The target was a phosphopantetheine-binding protein from Bacillota, or possibly one domain of it. The site, approached by an antibody Fv, was a stretch of helix flanked by loops, with a largely polar and charged surface. Nothing was tested at the bench, so the structures and all changes in binding are computational predictions.

Target sequence: MEEKIVRVIKENISRPVSLDKESSLAANGIDSIEFITIVIALEEEFDIKFGDMQLVYSNYKTLGQLLSTVQQVIEEKNN

Starting Fv, numbered sequentially along each chain rather than by an antibody scheme: VH: DVQLQESGPSLVKPSQTLSLTCSVTGDSITNDHWSWIRKFPGNRLEYMGYVDYNGNTFYNPSLKSRISITRDTSKNQYYLDLNSVTTEDTATYYCANLAYGYWGQGTLVTVSA VL: DIVLTQSPATLSVTPGNSVSLSCRASQSVVGSLHWYQQKSHESPRLLIKYVYWRASGIPSRFRGRGRGTRFRLSINSVETEDFGMYFCQQDYDDPVTFGGGTKLEIK

In silico complex, binder last:
């Protein structure tokens, strides 16, 4: 599951960088515009919908927080 | 592989300053955040503070400014000073990089008259 | 400070059985919830980062999950080397905080 999420993210960033869960979104090459594109791609890939607070770029201090949020939303759909 | 090692005295008298060294190998302390954590008798963990990649520090307010964390980048070491200790400061002290789960082996410091 | 409340305080289990340990945060940590194991006379060992993701070398019998402010660590088919203390930890907001721990012991 993590590998699938990471693949979608990498496909939607403009720089080919190695992703680090402990780094900020910006340090991973994800600005606020790319974040929205990534969210849409994740929603399509996994057939999920993020809530309003989950769509706030500044709520994610690290990539790991975003990955955890995506996994949580996927699991909530399956339950 | 990243390794952390605490060193310093195992016995400190009340009212003195507890001083510990963390020696880091396998990574530079100018990368990321480097922390001190202690474990009290009874298994309670307390986060003490960090020094970051720029040399900026954060201290847990619970330590009431008794704490100082410094570093020497030429030796790849960072340090803990805890002032005015009491017997309640008896604990096992760890240095750690919490982002990647790197911990030293820990050193027991007893504060006793 | 974000308070992490772990339950139960002690959990007795026969090897081969499965257990679930709870951690509840006093507020949202946005997935910055991590799990450690600590055996007697050892340093804490990182098990799981960001609720779900096992650290390198951690057996697949360890599994994390979470919903809202409630988090769980599951250990399927507990082995004798699994006995010890388990802590949750958050680093979403300063200061970093730890749960009070759950002691896993042989029944």
């Amino acid at each position: 599951m993590e590998e699938k999420i990471v693949r979608v993210i990498k496909e939607n960033i403009s720089r080919p960088v190695s992703l680090d869960k402990e780094s900020s979104l910006a340090a991973n090459g994800i600005d606020s515009i790319e974040f929205i594109t990534i969210v849409i791609a994740l929603e399509e890939e996994f057939d999920i919908k993020f809530g309003d607070m989950q769509l706030v770029y500044s709520n994610y201090k690290t990539l790991g927080q975003l990955l955890s949020t995506v996994q949580q939303v996927i699991e909530e759909k399956n339950n | 592989d990243v390794q952390l090692q605490e060193s310093g005295p195992s016995l400190v008298k009340p009212s003195q300053t507890l001083s510990l060294t963390c020696s880091v190998t396998g990574d530079s302390i100018t990368n990321d955040h480097w922390s001190w954590i202690r474990k009290f008798p009874g298994n309670r963990l307390e986060y003490m503070g960090y020094v970051d990649y720029n040399g900026n520090t954060f201290y847990n307010p619970s330590l009431k400014s008794r704490i100082s964390i410094t570093r020497d980048t030429s030796k790849n070491q960072y340090y803990l000073d805890l002032n005015s200790v009491t017997t309640e400061d008896t604990a096992t002290y760890y240095c750690a990089n919490l982002a990647y789960g790197y911990w030293g082996q820990g050193t027991l410091v007893t504060v006793s008259a | 400070d974000i308070v992490l409340t772990q339950s139960p305080a002690t959990l007795s289990v026969t090897p081969g059985n499965s257990v679930s340990l709870s951690c509840r945060a006093s507020q949202s940590v946005v997935g910055s919830l991590h799990w450690y194991q600590q055996k007697s006379h050892e340093s804490p060992r990182l098990l799981i980062k960001y609720v779900y993701w096992r650290a390198s070398g951690i057996p697949s019998r360890f599994r994390g999950r979470g919903r809202g402010t409630r988090f769980r660590l599951s250990i399927n088919s507990v082995e004798t080397e699994d006995f010890g203390m388990y802590f949750c930890q958050q680093d979403y907001d300063d200061p970093v905080t730890f749960g009070g721990g759950t002691k896993l012991e042989i029944k």

The first mutant was light-chain V30L+Y50K+Y52N. V30 had packed against target Y60 and Q65, and Y52 along the target helix at S68, Q71, Q72 and E75. Y50 had lain among target K21, E22, G64 and Q65, hydrogen bonding to K21, E22, T62 and S68. Computed binding went down sharply. No reliable pose emerged, plausibly because two broad aromatic contacts had gone at once.

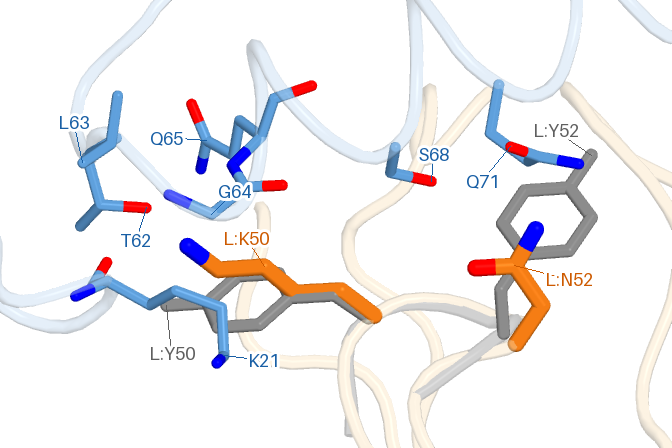
Light-chain Y50K and Y52N overlaid on the earlier pose near target K21, T62, Q65 and S68, with old side chains gray, new ones orange and target residues blue. Each close-up shows one of several predicted models, with close polar atoms joined by dashes; the text counts only contacts that most of the models share.

Next came heavy-chain Y100R with light-chain V30F+Y52F. Y100 had hydrogen bonded to target D20 and packed on E22, while the other two had touched the Y60 loop and the helix. The set was predicted to be tolerated, with no gain. R100 formed a salt bridge to D20, F30 shifted to target M53 and N59, and F52 kept all four helix contacts, suggesting that its hydroxyl was dispensable.

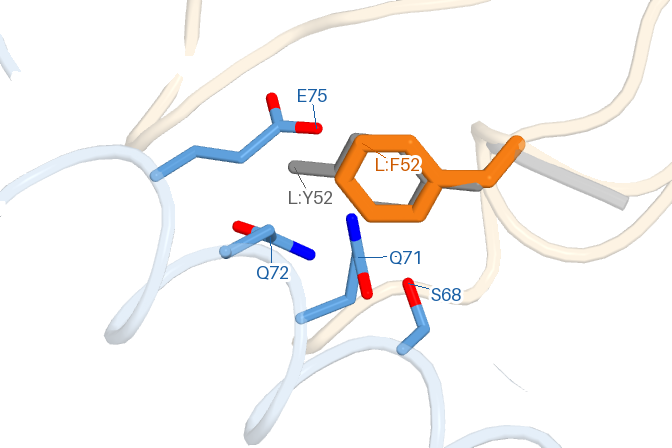
Light-chain Y52F beside target S68, Q71, Q72 and E75.

Light-chain V30T+Y52K+Y92Q altered those same two light-chain positions, plus a tyrosine that packed on target K61 and Q65 and hydrogen bonded to K61 through its backbone. This was predicted to be severely damaging. The placement became uncertain, perhaps because polar side chains had replaced three packing surfaces.

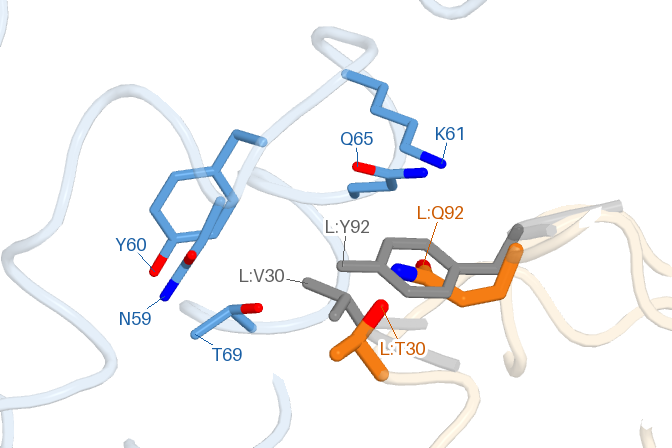
Light-chain V30T and Y92Q overlaid on the earlier pose near target Y60, K61 and Q65.

Heavy-chain A99Y with light-chain Y50A+Y52V enlarged an alanine resting on target E22 and shrank both tyrosines facing the helix. Computed binding went far down. With no dependable pose, crowding near E22 and lost aromatic packing were both possible explanations.

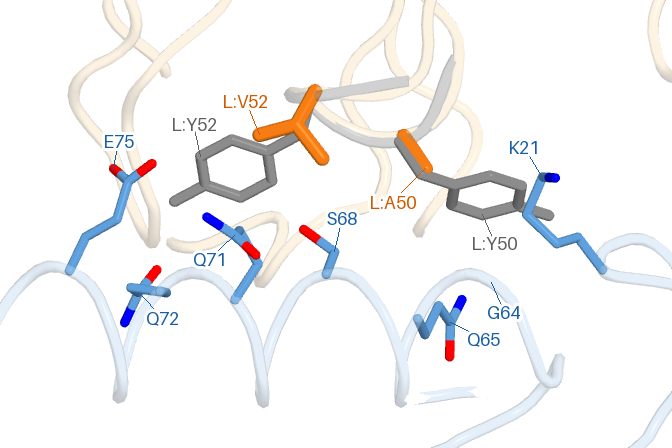
Light-chain Y50A and Y52V overlaid on the earlier pose near target K21, Q65, S68 and Q72.

In light-chain S32D+Y52F+D93N, the serine had hydrogen bonded to target Q65, the tyrosine had covered the helix, and the aspartate had only grazed K61. The prediction was heavily damaging, and the pose was unresolved. Since Y52F had appeared in a tolerated mutant, suspicion fell on the charge added at 32 or removed at 93.

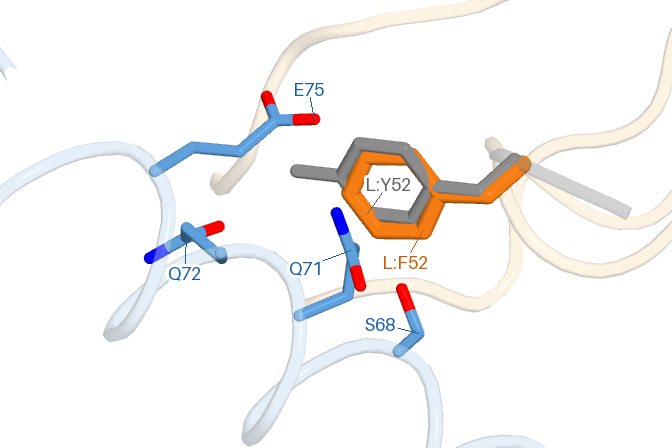
Light-chain Y52F overlaid on the earlier pose beside target S68, Q71, Q72 and E75.

Light-chain S32V+Y50F removed two hydroxyls, from the serine bonded to target Q65 and the tyrosine bonded to E22 and T62. Computed binding went down steeply. No pose could be trusted, which suggested that a ring at 50 was not enough and that at least one of these polar groups mattered.

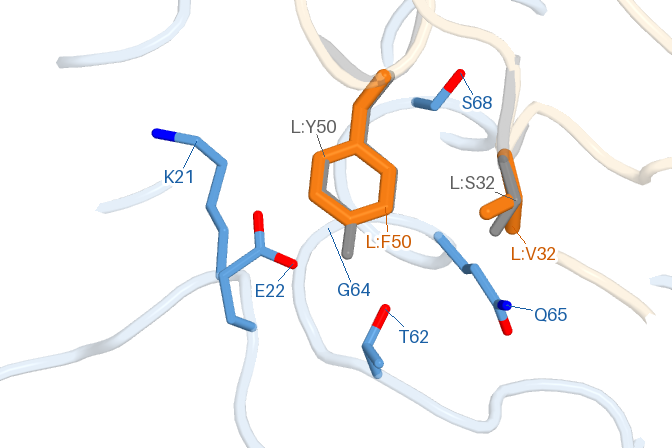
Light-chain Y50F and S32V overlaid on the earlier pose near target E22, T62 and Q65.

Light-chain Y50D alone replaced the tyrosine bridging the target's K21 loop and its helix. It was predicted to be very damaging, leaving no convincing complex. Aspartate probably could not span that gap, and would have brought a negative charge near target E22.

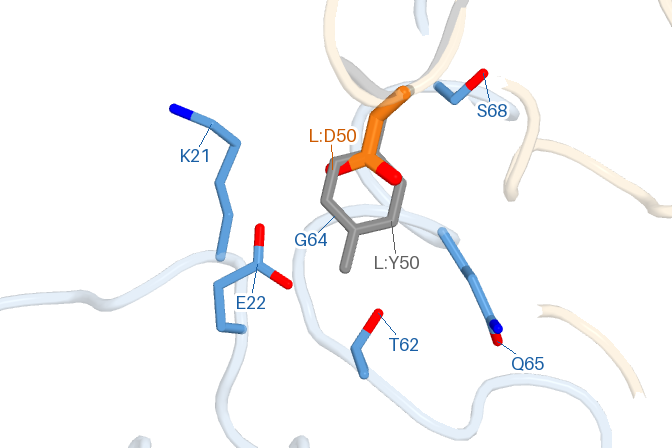
Light-chain Y50D overlaid on the earlier pose among target K21, E22, T62 and Q65.

Light-chain V51T+Y52F paired a valine that just brushed target S68 with its helix-packing neighbor. Computed binding went up, and this mutant became the running best. T51 stayed marginal and F52 retained the helix contacts. Elsewhere in the light chain, Y92 gained a hydrogen bond to the target N59 backbone and W53 lost touch with K21. A subtle resettling may have helped, but neither edit could be credited alone.

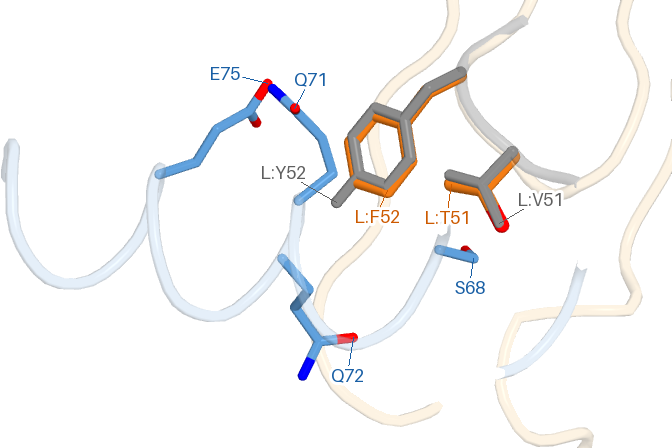
Light-chain V51T and Y52F beside target S68, Q71, Q72 and E75.

On that background, heavy-chain L98D changed a residue with no persistent target contact. It was predicted to be tolerated, without improving on the running best, and was not kept. D98 also stayed clear of the target, which probably explained the indifference. Light-chain W53 regained target K21, while light-chain D91 came near the like-charged E22.

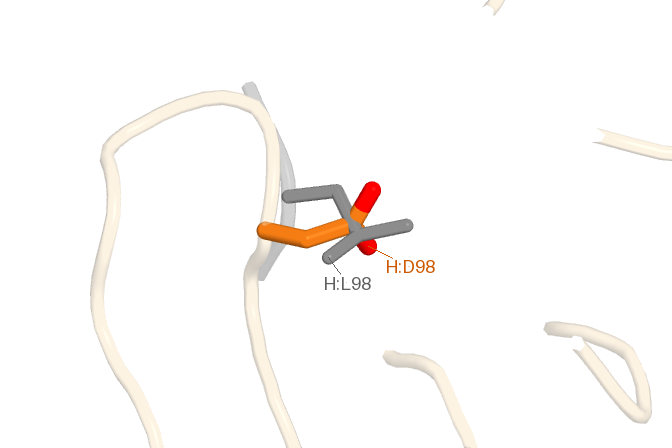
Heavy-chain L98D, with no target residue close enough to draw.

Heavy-chain A99Y returned with light-chain V30A+W53H. The alanine had touched target E22, the valine Y60 and Q65, and the tryptophan E2, L67 and Q71. Computed binding went down by a wide margin, and the pose was indeterminate. Reduced light-chain packing or an oversized residue at heavy-chain 99 could have been responsible.

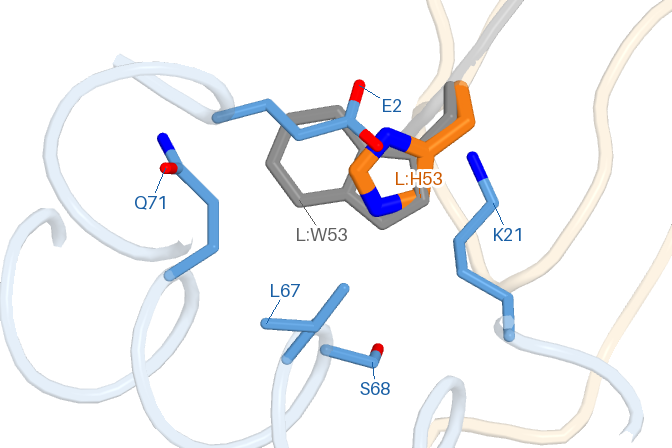
Light-chain W53H overlaid on the earlier pose near target E2, K21, L67 and Q71.

Light-chain W53I changed only the tryptophan lying on target E2, L67 and Q71. The edit was predicted to be strongly damaging. No firm pose remained, so hydrophobicity alone seemed insufficient; a branched side chain probably could not cover this patch as a flat ring did.

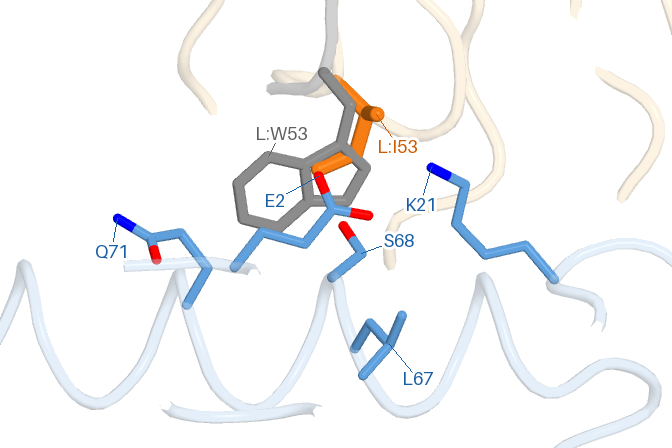
Light-chain W53I overlaid on the earlier pose near target E2, K21, L67 and Q71.

Heavy-chain Y100S with light-chain F52S shortened the residue reaching target D20 and E22 and the ring lying along the helix. Down went computed binding, substantially, and the placement was again unreliable. Serine was presumably too short for one or both jobs.

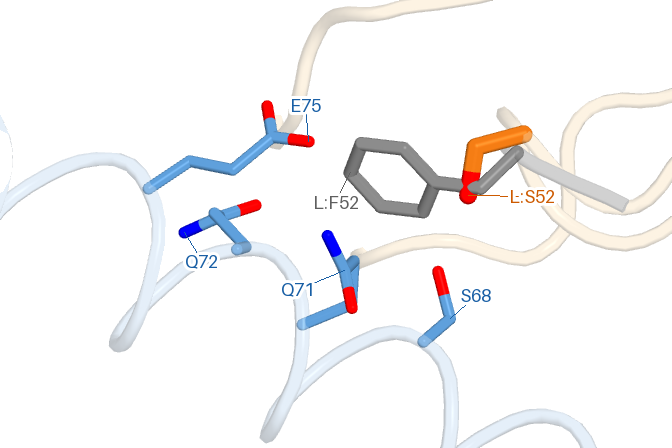
Light-chain F52S overlaid on the earlier pose beside target S68, Q71, Q72 and E75.

Heavy-chain A99K lengthened the alanine against target E22. This was predicted to be advantageous, and it joined the running best. K99 kept the packing and added a hydrogen bond to the E22 backbone, although heavy-chain Y100 lost its bond to D20 and light-chain Y50 its packing on K21. A flexible, positive side chain likely suited this acidic loop, even without a salt bridge.

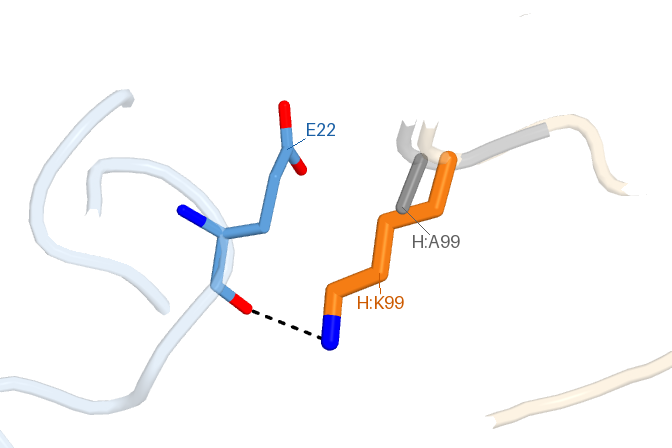
Heavy-chain A99K beside target E22.

Heavy-chain Y100R was then combined with light-chain G31A+Y92F. Y100 had packed on target E22, G31 had skimmed S68, and Y92 had contacted N59, K61 and Q65. The combination was predicted to be badly damaging and gave no credible pose. Arginine at 100 had been accommodated before, so the added methyl at 31 or the missing hydroxyl at 92 seemed likelier causes.

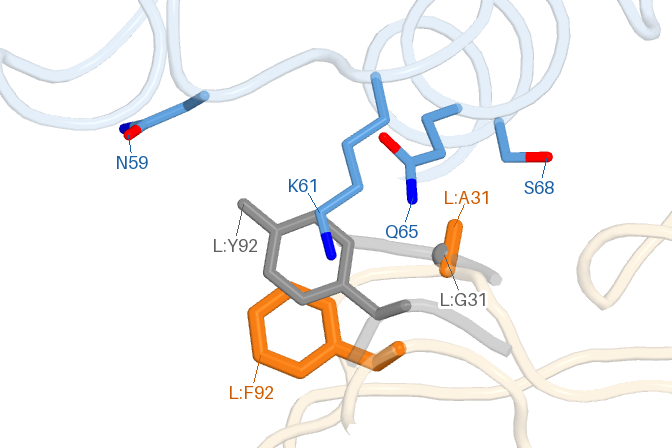
Light-chain Y92F and G31A near target N59, K61, Q65 and S68.

Heavy-chain D32N with light-chain W53F+Y92N involved an aspartate without steady target contact, the tryptophan on target E2, L67 and Q71, and the tyrosine beside N59, K61 and Q65. Computed binding went up, and all three edits entered the running best. N32 remained off the target. F53 packed on E2, K21, L67 and S68, while N92 kept its backbone bond to K61 and hydrogen bonded to Q65. Heavy-chain Y100 and light-chain Y50 recovered their lost contacts, though light-chain T51 gave up a bond to S68. The smaller ring and the amide may both have fitted better, but their contributions could not be separated.

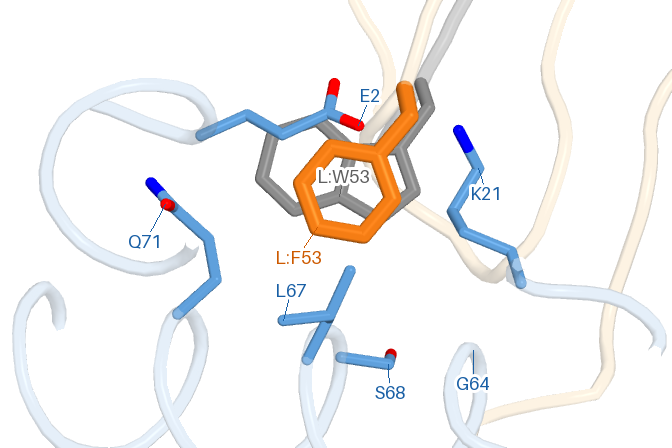
Light-chain W53F among target E2, K21, L67 and S68.

Heavy-chain Y100R with light-chain N92R replaced the tyrosine on target D20 and E22 and the asparagine bonded to K61 and Q65. The pair was predicted to be tolerated, leaving the running best unchanged. R100 made a salt bridge to D20 but lost the E22 packing. R92 kept both hydrogen bonds and added one to the N59 backbone, yet sat near the positive K61, so gains and costs may have cancelled.

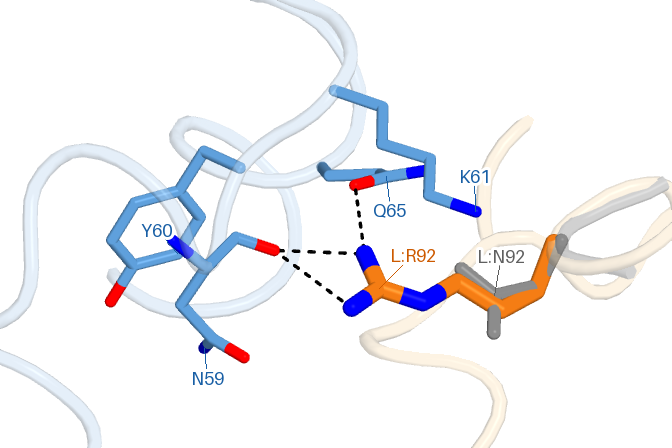
Light-chain N92R near target N59, Y60, K61 and Q65.

The best design overall carried heavy-chain D32N+A99K and light-chain V51T+Y52F+W53F+Y92N. Its computed binding was far above that of the start, and its interface was modelled with confidence.

Final Fv: VH: DVQLQESGPSLVKPSQTLSLTCSVTGDSITNNHWSWIRKFPGNRLEYMGYVDYNGNTFYNPSLKSRISITRDTSKNQYYLDLNSVTTEDTATYYCANLKYGYWGQGTLVTVSA VL: DIVLTQSPATLSVTPGNSVSLSCRASQSVVGSLHWYQQKSHESPRLLIKYTFFRASGIPSRFRGRGRGTRFRLSINSVETEDFGMYFCQQDNDDPVTFGGGTKLEIK

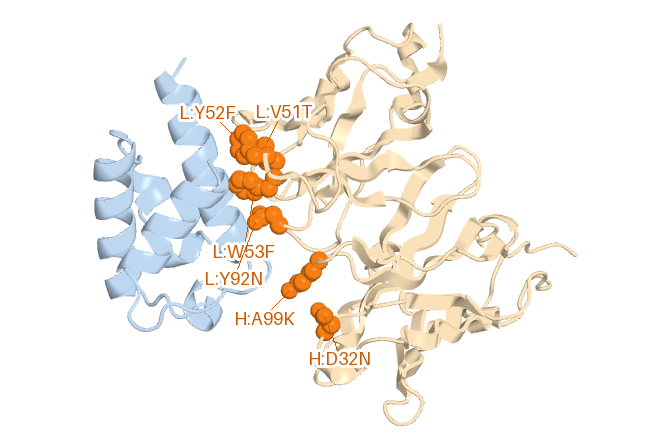
The whole final complex, with the target pale blue, the binder pale orange and side chains that differ from the start as orange spheres.

The predictions favored an interface carried mainly by three light-chain rings: tyrosine at 50, hydrogen bonding to target E22 and T62; phenylalanine or tyrosine at 52, along the helix; and phenylalanine or tryptophan at 53, over L67. Around the target's acidic D20 and E22, they favored lysine at heavy-chain 99 and a long hydrogen-bonding residue, tyrosine or arginine, at 100, with light-chain K49 supplying a salt bridge to E22. Near target K61 and Q65, the preferred light chain had V30 for packing, S32 and N92 for hydrogen bonds, and D93 for a salt bridge to K61.

The clearest things to avoid were aspartate at light-chain 50 and isoleucine at 53, each predicted to be damaging alone. More broadly, every mutant that gave up one of the three rings fared poorly, as did those changing light-chain S32 or placing tyrosine at heavy-chain 99, though the latter two changes were only tried alongside other edits.